The starting design was a 76-residue minibinder of one short strand and three helices, set against an arginine repressor from Bacteroidota. Its strand paired with a strand of the target, while its helices and a long loop spread over the adjoining surface.

Target sequence: MTKEKRLKAIRQIITTKKVGSQEELINNLTDLGFELTQATLSRDLKQLKVGRIPYQHGFKYVISDEFVSIQNPKNYSPLAFGFLAIEFSHNIAIIKTMPAYSHTIADAIDRAEMNEIIGTVAGNDTIIAVIREGVSHDQVLKAMSKYLPELKDRLLR

Starting binder sequence: QIYRLRLSPEEIKRRVQIFVPAPDEDISDEEEERHLREQFGPILEQYREHGLLTDEEVEAIMEEIIRQYKEARAAQ

Computed backbone of the complex, before any changes:
């Protein structure tokens, strides 16, 4: 049994069944003909970026791309999650975000093509947005709320 | 001039349900609490640093997360 086949089987089991312990997962893998230790499984789970969440009367293993749909499929908004604050200095807006969310938010701002913002640069947790000359900070806030409606009426001084 | 995204502590708690890597089998309650604090603590601190949570609210949310995982472990 190759490592590639084992990893594929782990992903399949996790996505199709409620499994929340390494013992349960090893039992499922053994039924498919794999032989492995818990140490090997632990390394495989780390490589696949498997997590676990409290679920019913125990845990459920989840993969990162499935986690969001399980927890909040219809109420989830990546922009509302990652956006923390906006601070203005002259024609610069500094937007603070959760770590690793700045690129997603900056992309949404750029794709909105709002006249108020010339462009953005994103780091890991900070976006620098350049405000067009003659545009007030209130105009930027209004534009942000129009194009990023998750922010509407939710930004406080 | 700074504007912060208005969120209740309950909304923040729902949003910080991040993907937590599965721990090794057979960790103690103390080890799992340490793992959870390592995963959630920096995120809750970002909210505190930006004025969205108080120190007390950060600890309350962290304690509730730890409680949920402890209950799940006891039930499994």

Binder Y3 and L5 made backbone hydrogen bonds to target I86 and L84, and the long loop lay along target R52. All structures and outcomes here were computed, not measured. Each design was made from, and compared with, the best one so far, called the template.

## Design 1: E32D

E32, in the binder's second helix, formed a salt bridge with target R52. The predicted outcome of E32D was a large loss of binding. No reliable pose emerged; perhaps the shorter side chain kept its charge without reaching a partner.

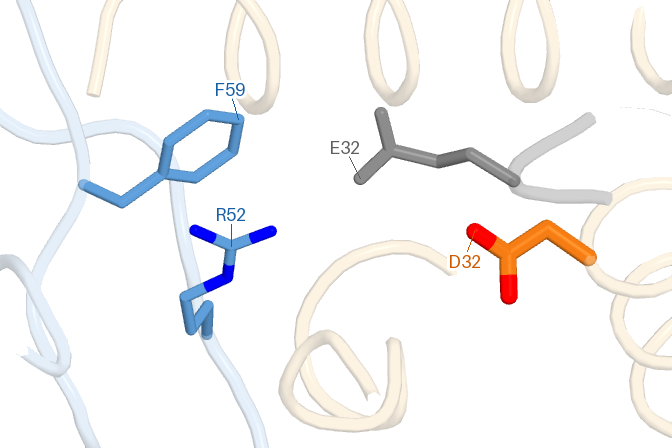
E32D near target R52 and F59, with the old side chain gray, the new one orange and target residues blue. Each close-up shows one of several predicted models, with close polar atoms joined by dashes; the text goes by what most predictions agree on, which may be fewer bonds.

## Design 2: H50N

H50, on the same helix, rested against target L84 and K96. For H50N, the computed call was worse. The binder could not be placed with confidence, but asparagine plausibly covered that leucine less well than the ring had.

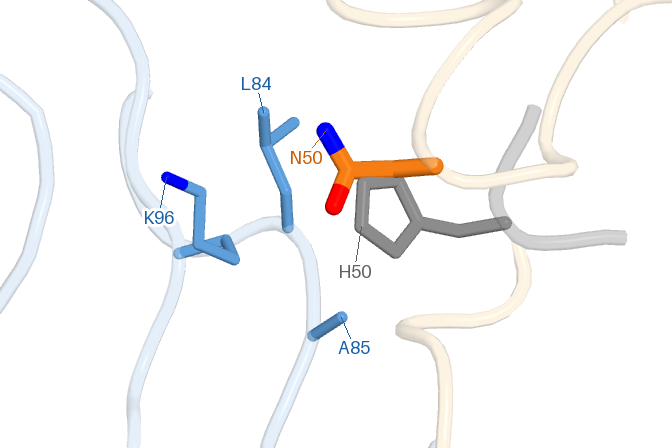
H50N beside target L84, A85 and K96.

## Design 3: L7W

L7, just past the binder's strand, only grazed target R154. L7W was expected to weaken binding. The pose was uncertain, and the bulky indole may have crowded the turn into the first helix.

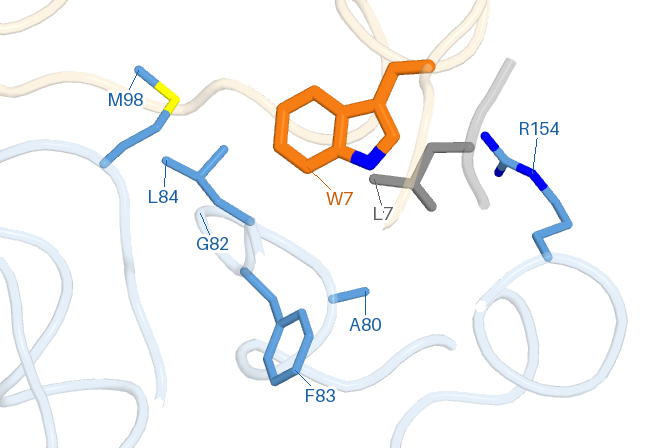
L7W with target F83, L84 and R154.

## Design 4: R6E

Binder R6 made a backbone hydrogen bond to target R154 and lay against it and L156. With R6E, predicted affinity fell below the template's. No dependable structure resulted. Glutamate could make the same backbone bond, so side-chain charge or packing probably mattered.

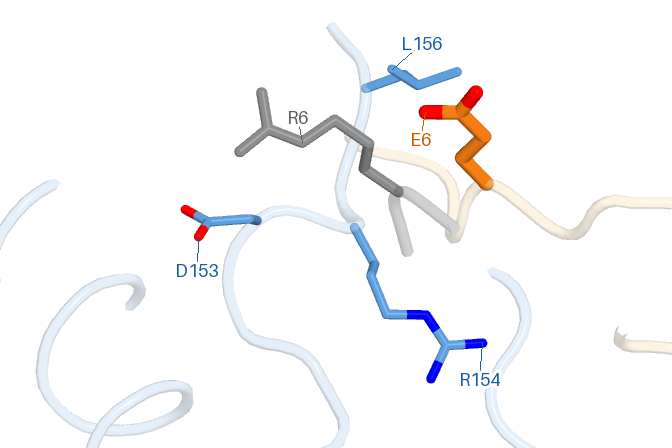
R6E with target D153, R154 and L156.

## Design 5: Q1H, R15K, E32R

Binder Q1 bonded to the backbone of target F88 and touched R157, binder R15 met target F81 near R154, and binder E32 paired with target R52. The three changes brought a large predicted loss of binding. Placement was unresolved. Repulsion between the new arginine and target R52 was plausible, but was not tested alone.

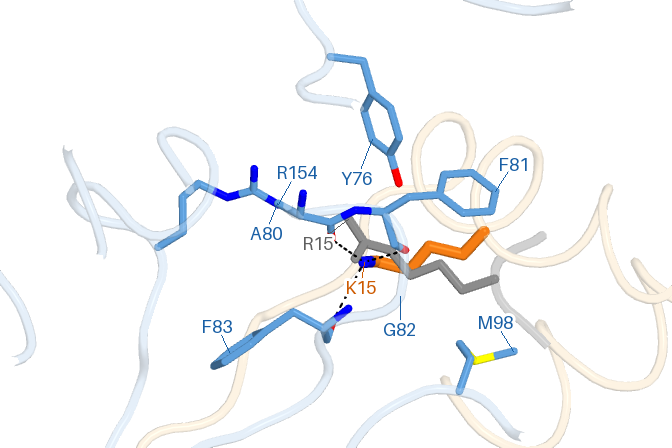
R15K near target F81 and R154.

## Design 6: F19V

F19, in the first helix, contacted target K49, V50, G51, S64 and F67. The prediction for F19V came out worse. No convincing pose was found; short, branched valine presumably lacked the reach to fill this space.

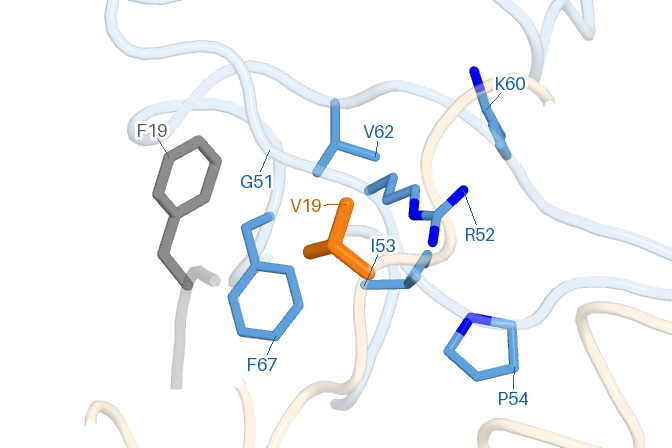
F19V laid onto the template's pose, near target G51, V62 and F67.

## Design 7: Y3R

Besides pairing with the target strand, binder Y3 nestled among target I86, F88, L141, L155, L156 and R157. Y3R was expected to weaken binding greatly. The model gave no trustworthy arrangement, but a positive charge would likely suit this greasy, arginine-edged pocket poorly.

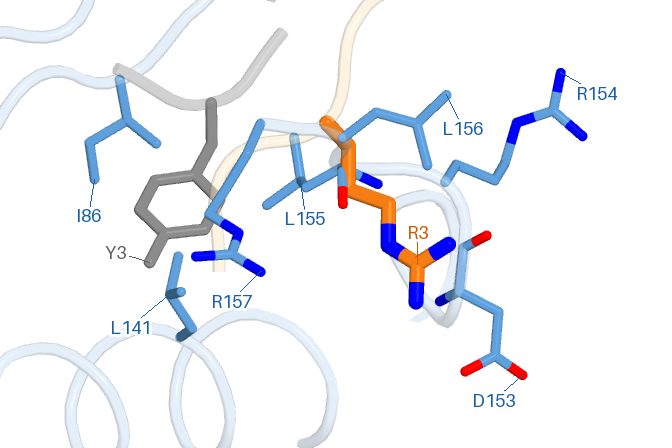
Y3R laid onto the template's pose, among target I86, L141, L155 and R157.

## Design 8: Q17M, E32F, Q46T

In the binder, Q17 had no stable contact, E32 paired with target R52, and Q46 touched target P99. Together, these changes raised predicted affinity greatly, and this design became the template.

M17 now lay on target I53 and P54, F32 brushed target F59, and T46 met target M98. Elsewhere, binder L5 reached target L151, binder I18 reached target V62, and binder R15 formed a salt bridge with target E150. Binder Y69 lost its hydrogen bond to target R52, while binder R73 no longer sat near that like charge. Broader nonpolar packing probably helped, though no single change could be credited. In this combination, the E32 salt bridge was dispensable.

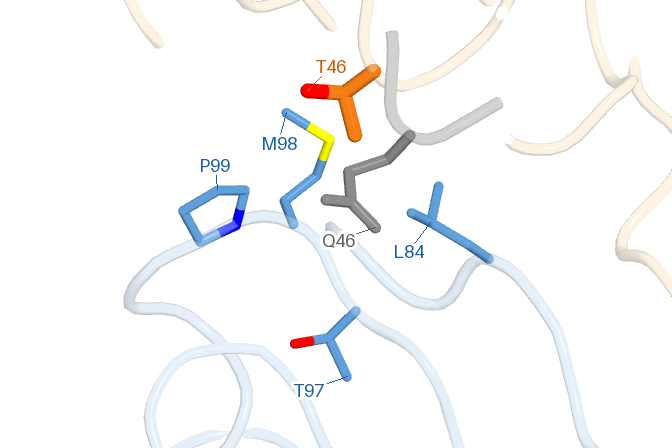
Q46T beside target M98 and P99.

## Design 9: Y3K, L5I, Y69L

Binder Y3 filled its pocket and hydrogen-bonded to target R157. Binder L5 touched target F83, L151, R154 and L155, and Y69, in the third helix, covered target I53, P54 and F59. The modelled result was a large loss of binding, with no reliable pose. Lysine may have repeated arginine's mismatch at position 3, although the other changes could have contributed.

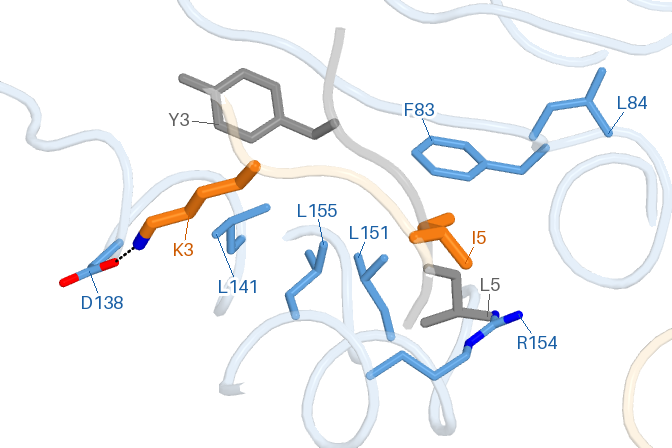
Y3K and L5I among target F83, L141, L151 and L155.

## Design 10: R14K, H50E, Y69E

In the template, R14 touched target F67 and Q71, H50 touched target L84 and K96, and Y69 covered the patch around target P54. The computed verdict was far worse. The binder shifted: E50 kept the same neighbours, but K14 and E69 held no lasting contacts. Putting an acid on a nonpolar patch was one likely cost.

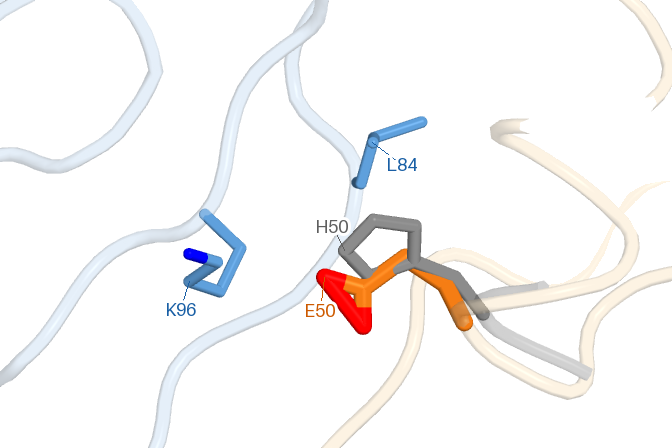
H50E beside target L84 and K96.

## Design 11: L52W

Binder L52, in a loop, leaned on target L84. L52W was expected to weaken binding sharply. Tryptophan still met that leucine, but binder Y3, L7 and M17 lost contact with target L156, R154 and I53, respectively. Accommodating the large ring may have disturbed the wider fit.

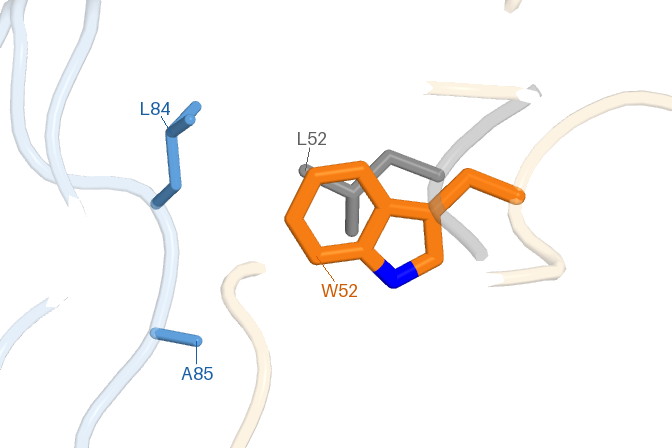
L52W beside target L84 and A85.

## Design 12: P21E

P21, in the binder's long loop, skimmed target V50, G51 and R52. P21E raised predicted affinity and was carried forward into the template. Glutamate settled against target L45 and Y61. No salt bridge appeared, so greater reach or a freer backbone seemed the likelier explanation.

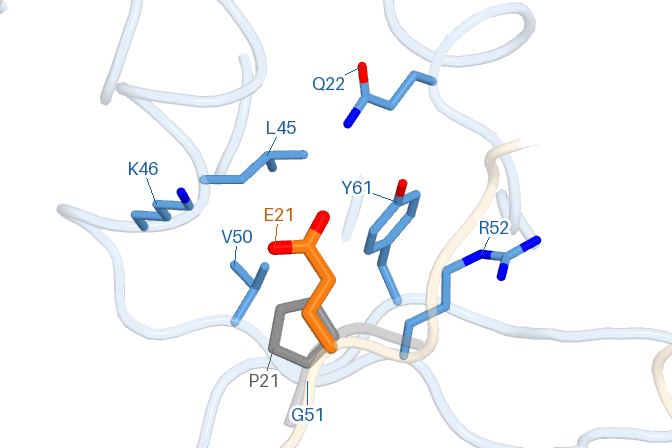
P21E with target L45, R52 and Y61.

## Design 13: L7M, E11D, M17Y

Binder L7 now touched target R154, binder E11 formed a salt bridge with that arginine, and binder M17 lay on target I53 and P54. The predicted outcome was a large loss of binding. M7 scarcely reached the arginine, D11 lost the bridge, and Y17 met target F67 instead. The long loop also lost backbone bonds to target R52. These losses probably added up, but their shares could not be separated.

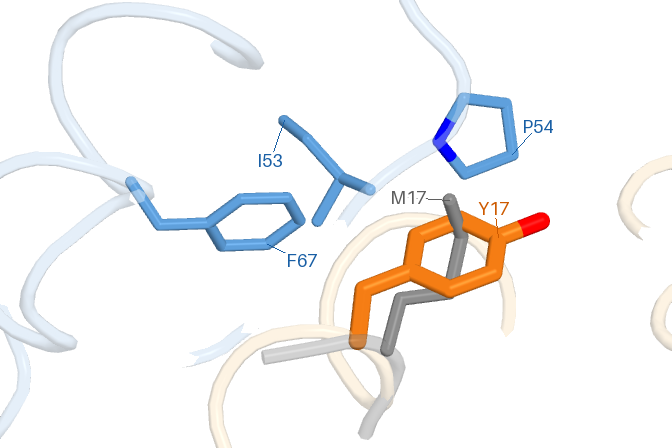
M17Y with target I53, P54 and F67.

## Design 14: Y47R

Y47, in the second helix, lay across target L84 and M98. For Y47R, the computed call was far worse. Arginine kept the leucine contact and hydrogen-bonded to the backbone of target F81, but left the methionine. The new bond apparently could not replace an aromatic face on this nonpolar surface.

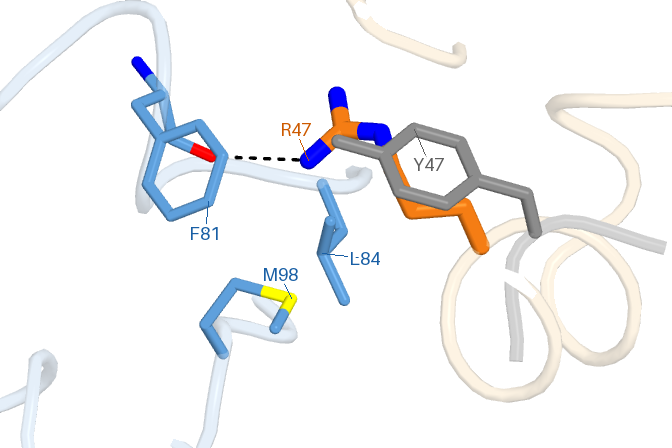
Y47R with target F81, L84 and M98.

## Design 15: R6P, R14Y, L52I

In the binder, R6 bonded to the backbone of target R154, R14 touched target Q71, and L52 touched target L84. These changes were expected to weaken binding. P6 rested on target R154 and L156 without the backbone bond, Y14 and I52 made only glancing contacts, and binder E11 lost its salt bridge. Proline's lack of an amide hydrogen may have been part of the cause.

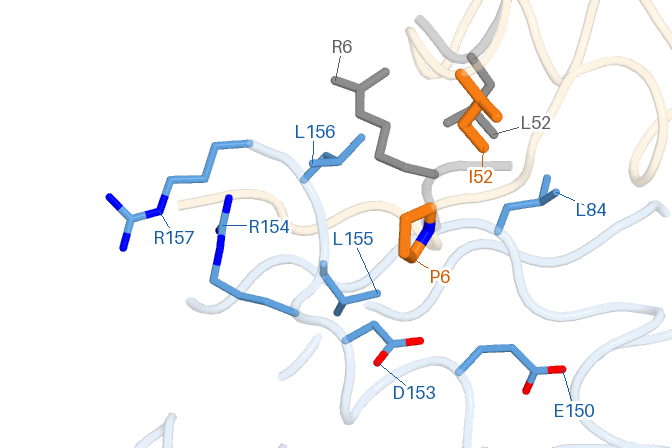
R6P and L52I with target L84, R154 and L156.

## Design 16: D24Y

Binder D24 formed a salt bridge with target R52, touched S21 and hydrogen-bonded to the backbone of Q22. D24Y lowered predicted affinity. Tyrosine found no stable partner, and binder E25 took over the bridge while binder E21 and A22 lost contacts. The acid's exact position therefore seemed important for seating the loop.

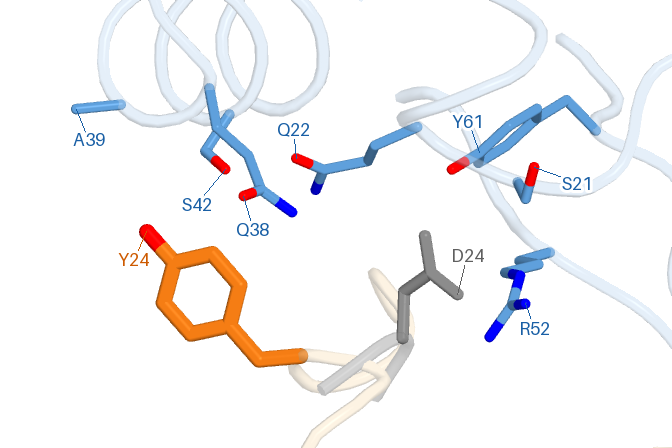
D24Y with target S21, Q22 and R52.

## Design 17: F19M

In this template, binder F19 sat among target F81, M98 and Y101, different neighbours from those at the start. The outcome of F19M was a predicted gain in binding, and the design became the template. Methionine kept those partners, binder Y3 gained packing against target I86, and binder Q76 lost a hydrogen bond to target R52. A long, flexible chain may have fitted more comfortably, though the contacts hardly explained the gain.

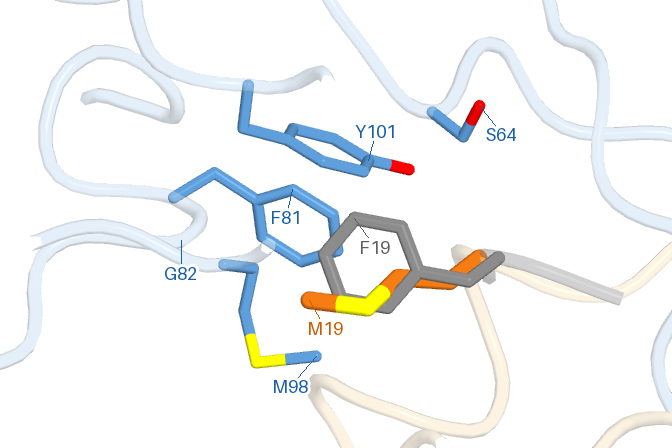
F19M among target F81, M98 and Y101.

## Design 18: E25D

Binder E25 had no persistent contact with the target. The prediction for E25D was worse. Aspartate just reached target R52, while binder A22 lost its backbone pairing with that residue and its contact with target F59. The shorter acid may have altered the loop's shape.

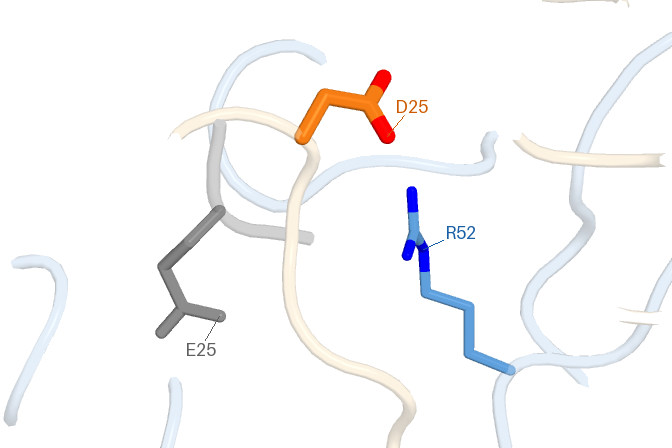
E25D near target R52.

## Design 19: I65L

I65, in the third helix, did not engage the target. I65L was expected to leave binding about as it was, and the template was retained. Leucine made no stable contact either, consistent with a conservative swap away from the interface.

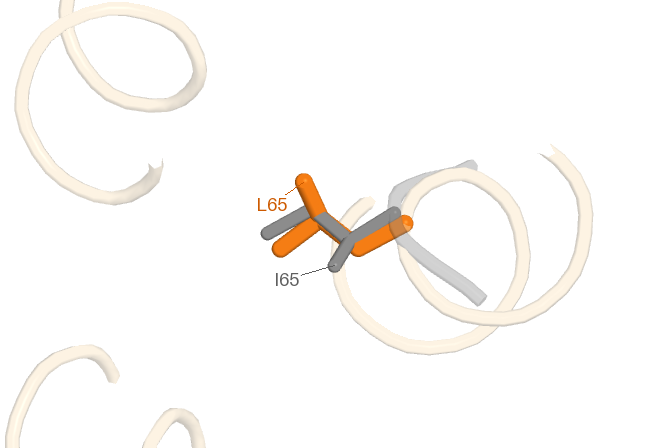
I65L, with no target residue close enough to be drawn.

## The final design

Design 17 was the best overall, carrying Q17M, F19M, P21E, E32F and Q46T. It was predicted to bind far better than the starting design, with a confidently modelled interface.

Final binder sequence: QIYRLRLSPEEIKRRVMIMVEAPDEDISDEEFERHLREQFGPILETYREHGLLTDEEVEAIMEEIIRQYKEARAAQ

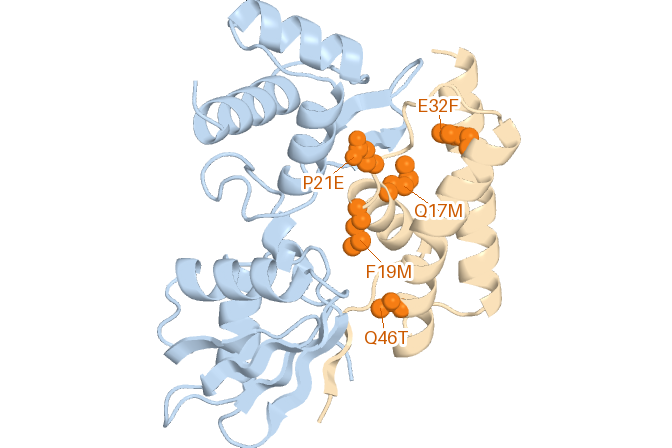
The final complex, with the target pale blue, the binder pale orange and side chains that differ from the start as orange spheres.

## What the target favored

The predictions favored a binder strand with intact backbone pairing, with Y3 in the pocket by target I86 and L155, and L5 and R6 retained. Around target F81, L84 and M98, they favored flexible, nonpolar binder M19, rings at binder positions 47 and 50, and leucine at 52. Binder Y69 covered the patch at target P54 and F59. Along target R52 and Y61, the preferred loop kept its backbone bonds, with glutamate at 21 and 25 and aspartate at 24. Binder M17, F32 and T46 were supported only as a set.

The predictions disfavored charges in place of the interface tyrosines, tryptophan at binder positions 7 and 52, valine at 19, aspartate at 32, and changes that loosened the loop from target R52.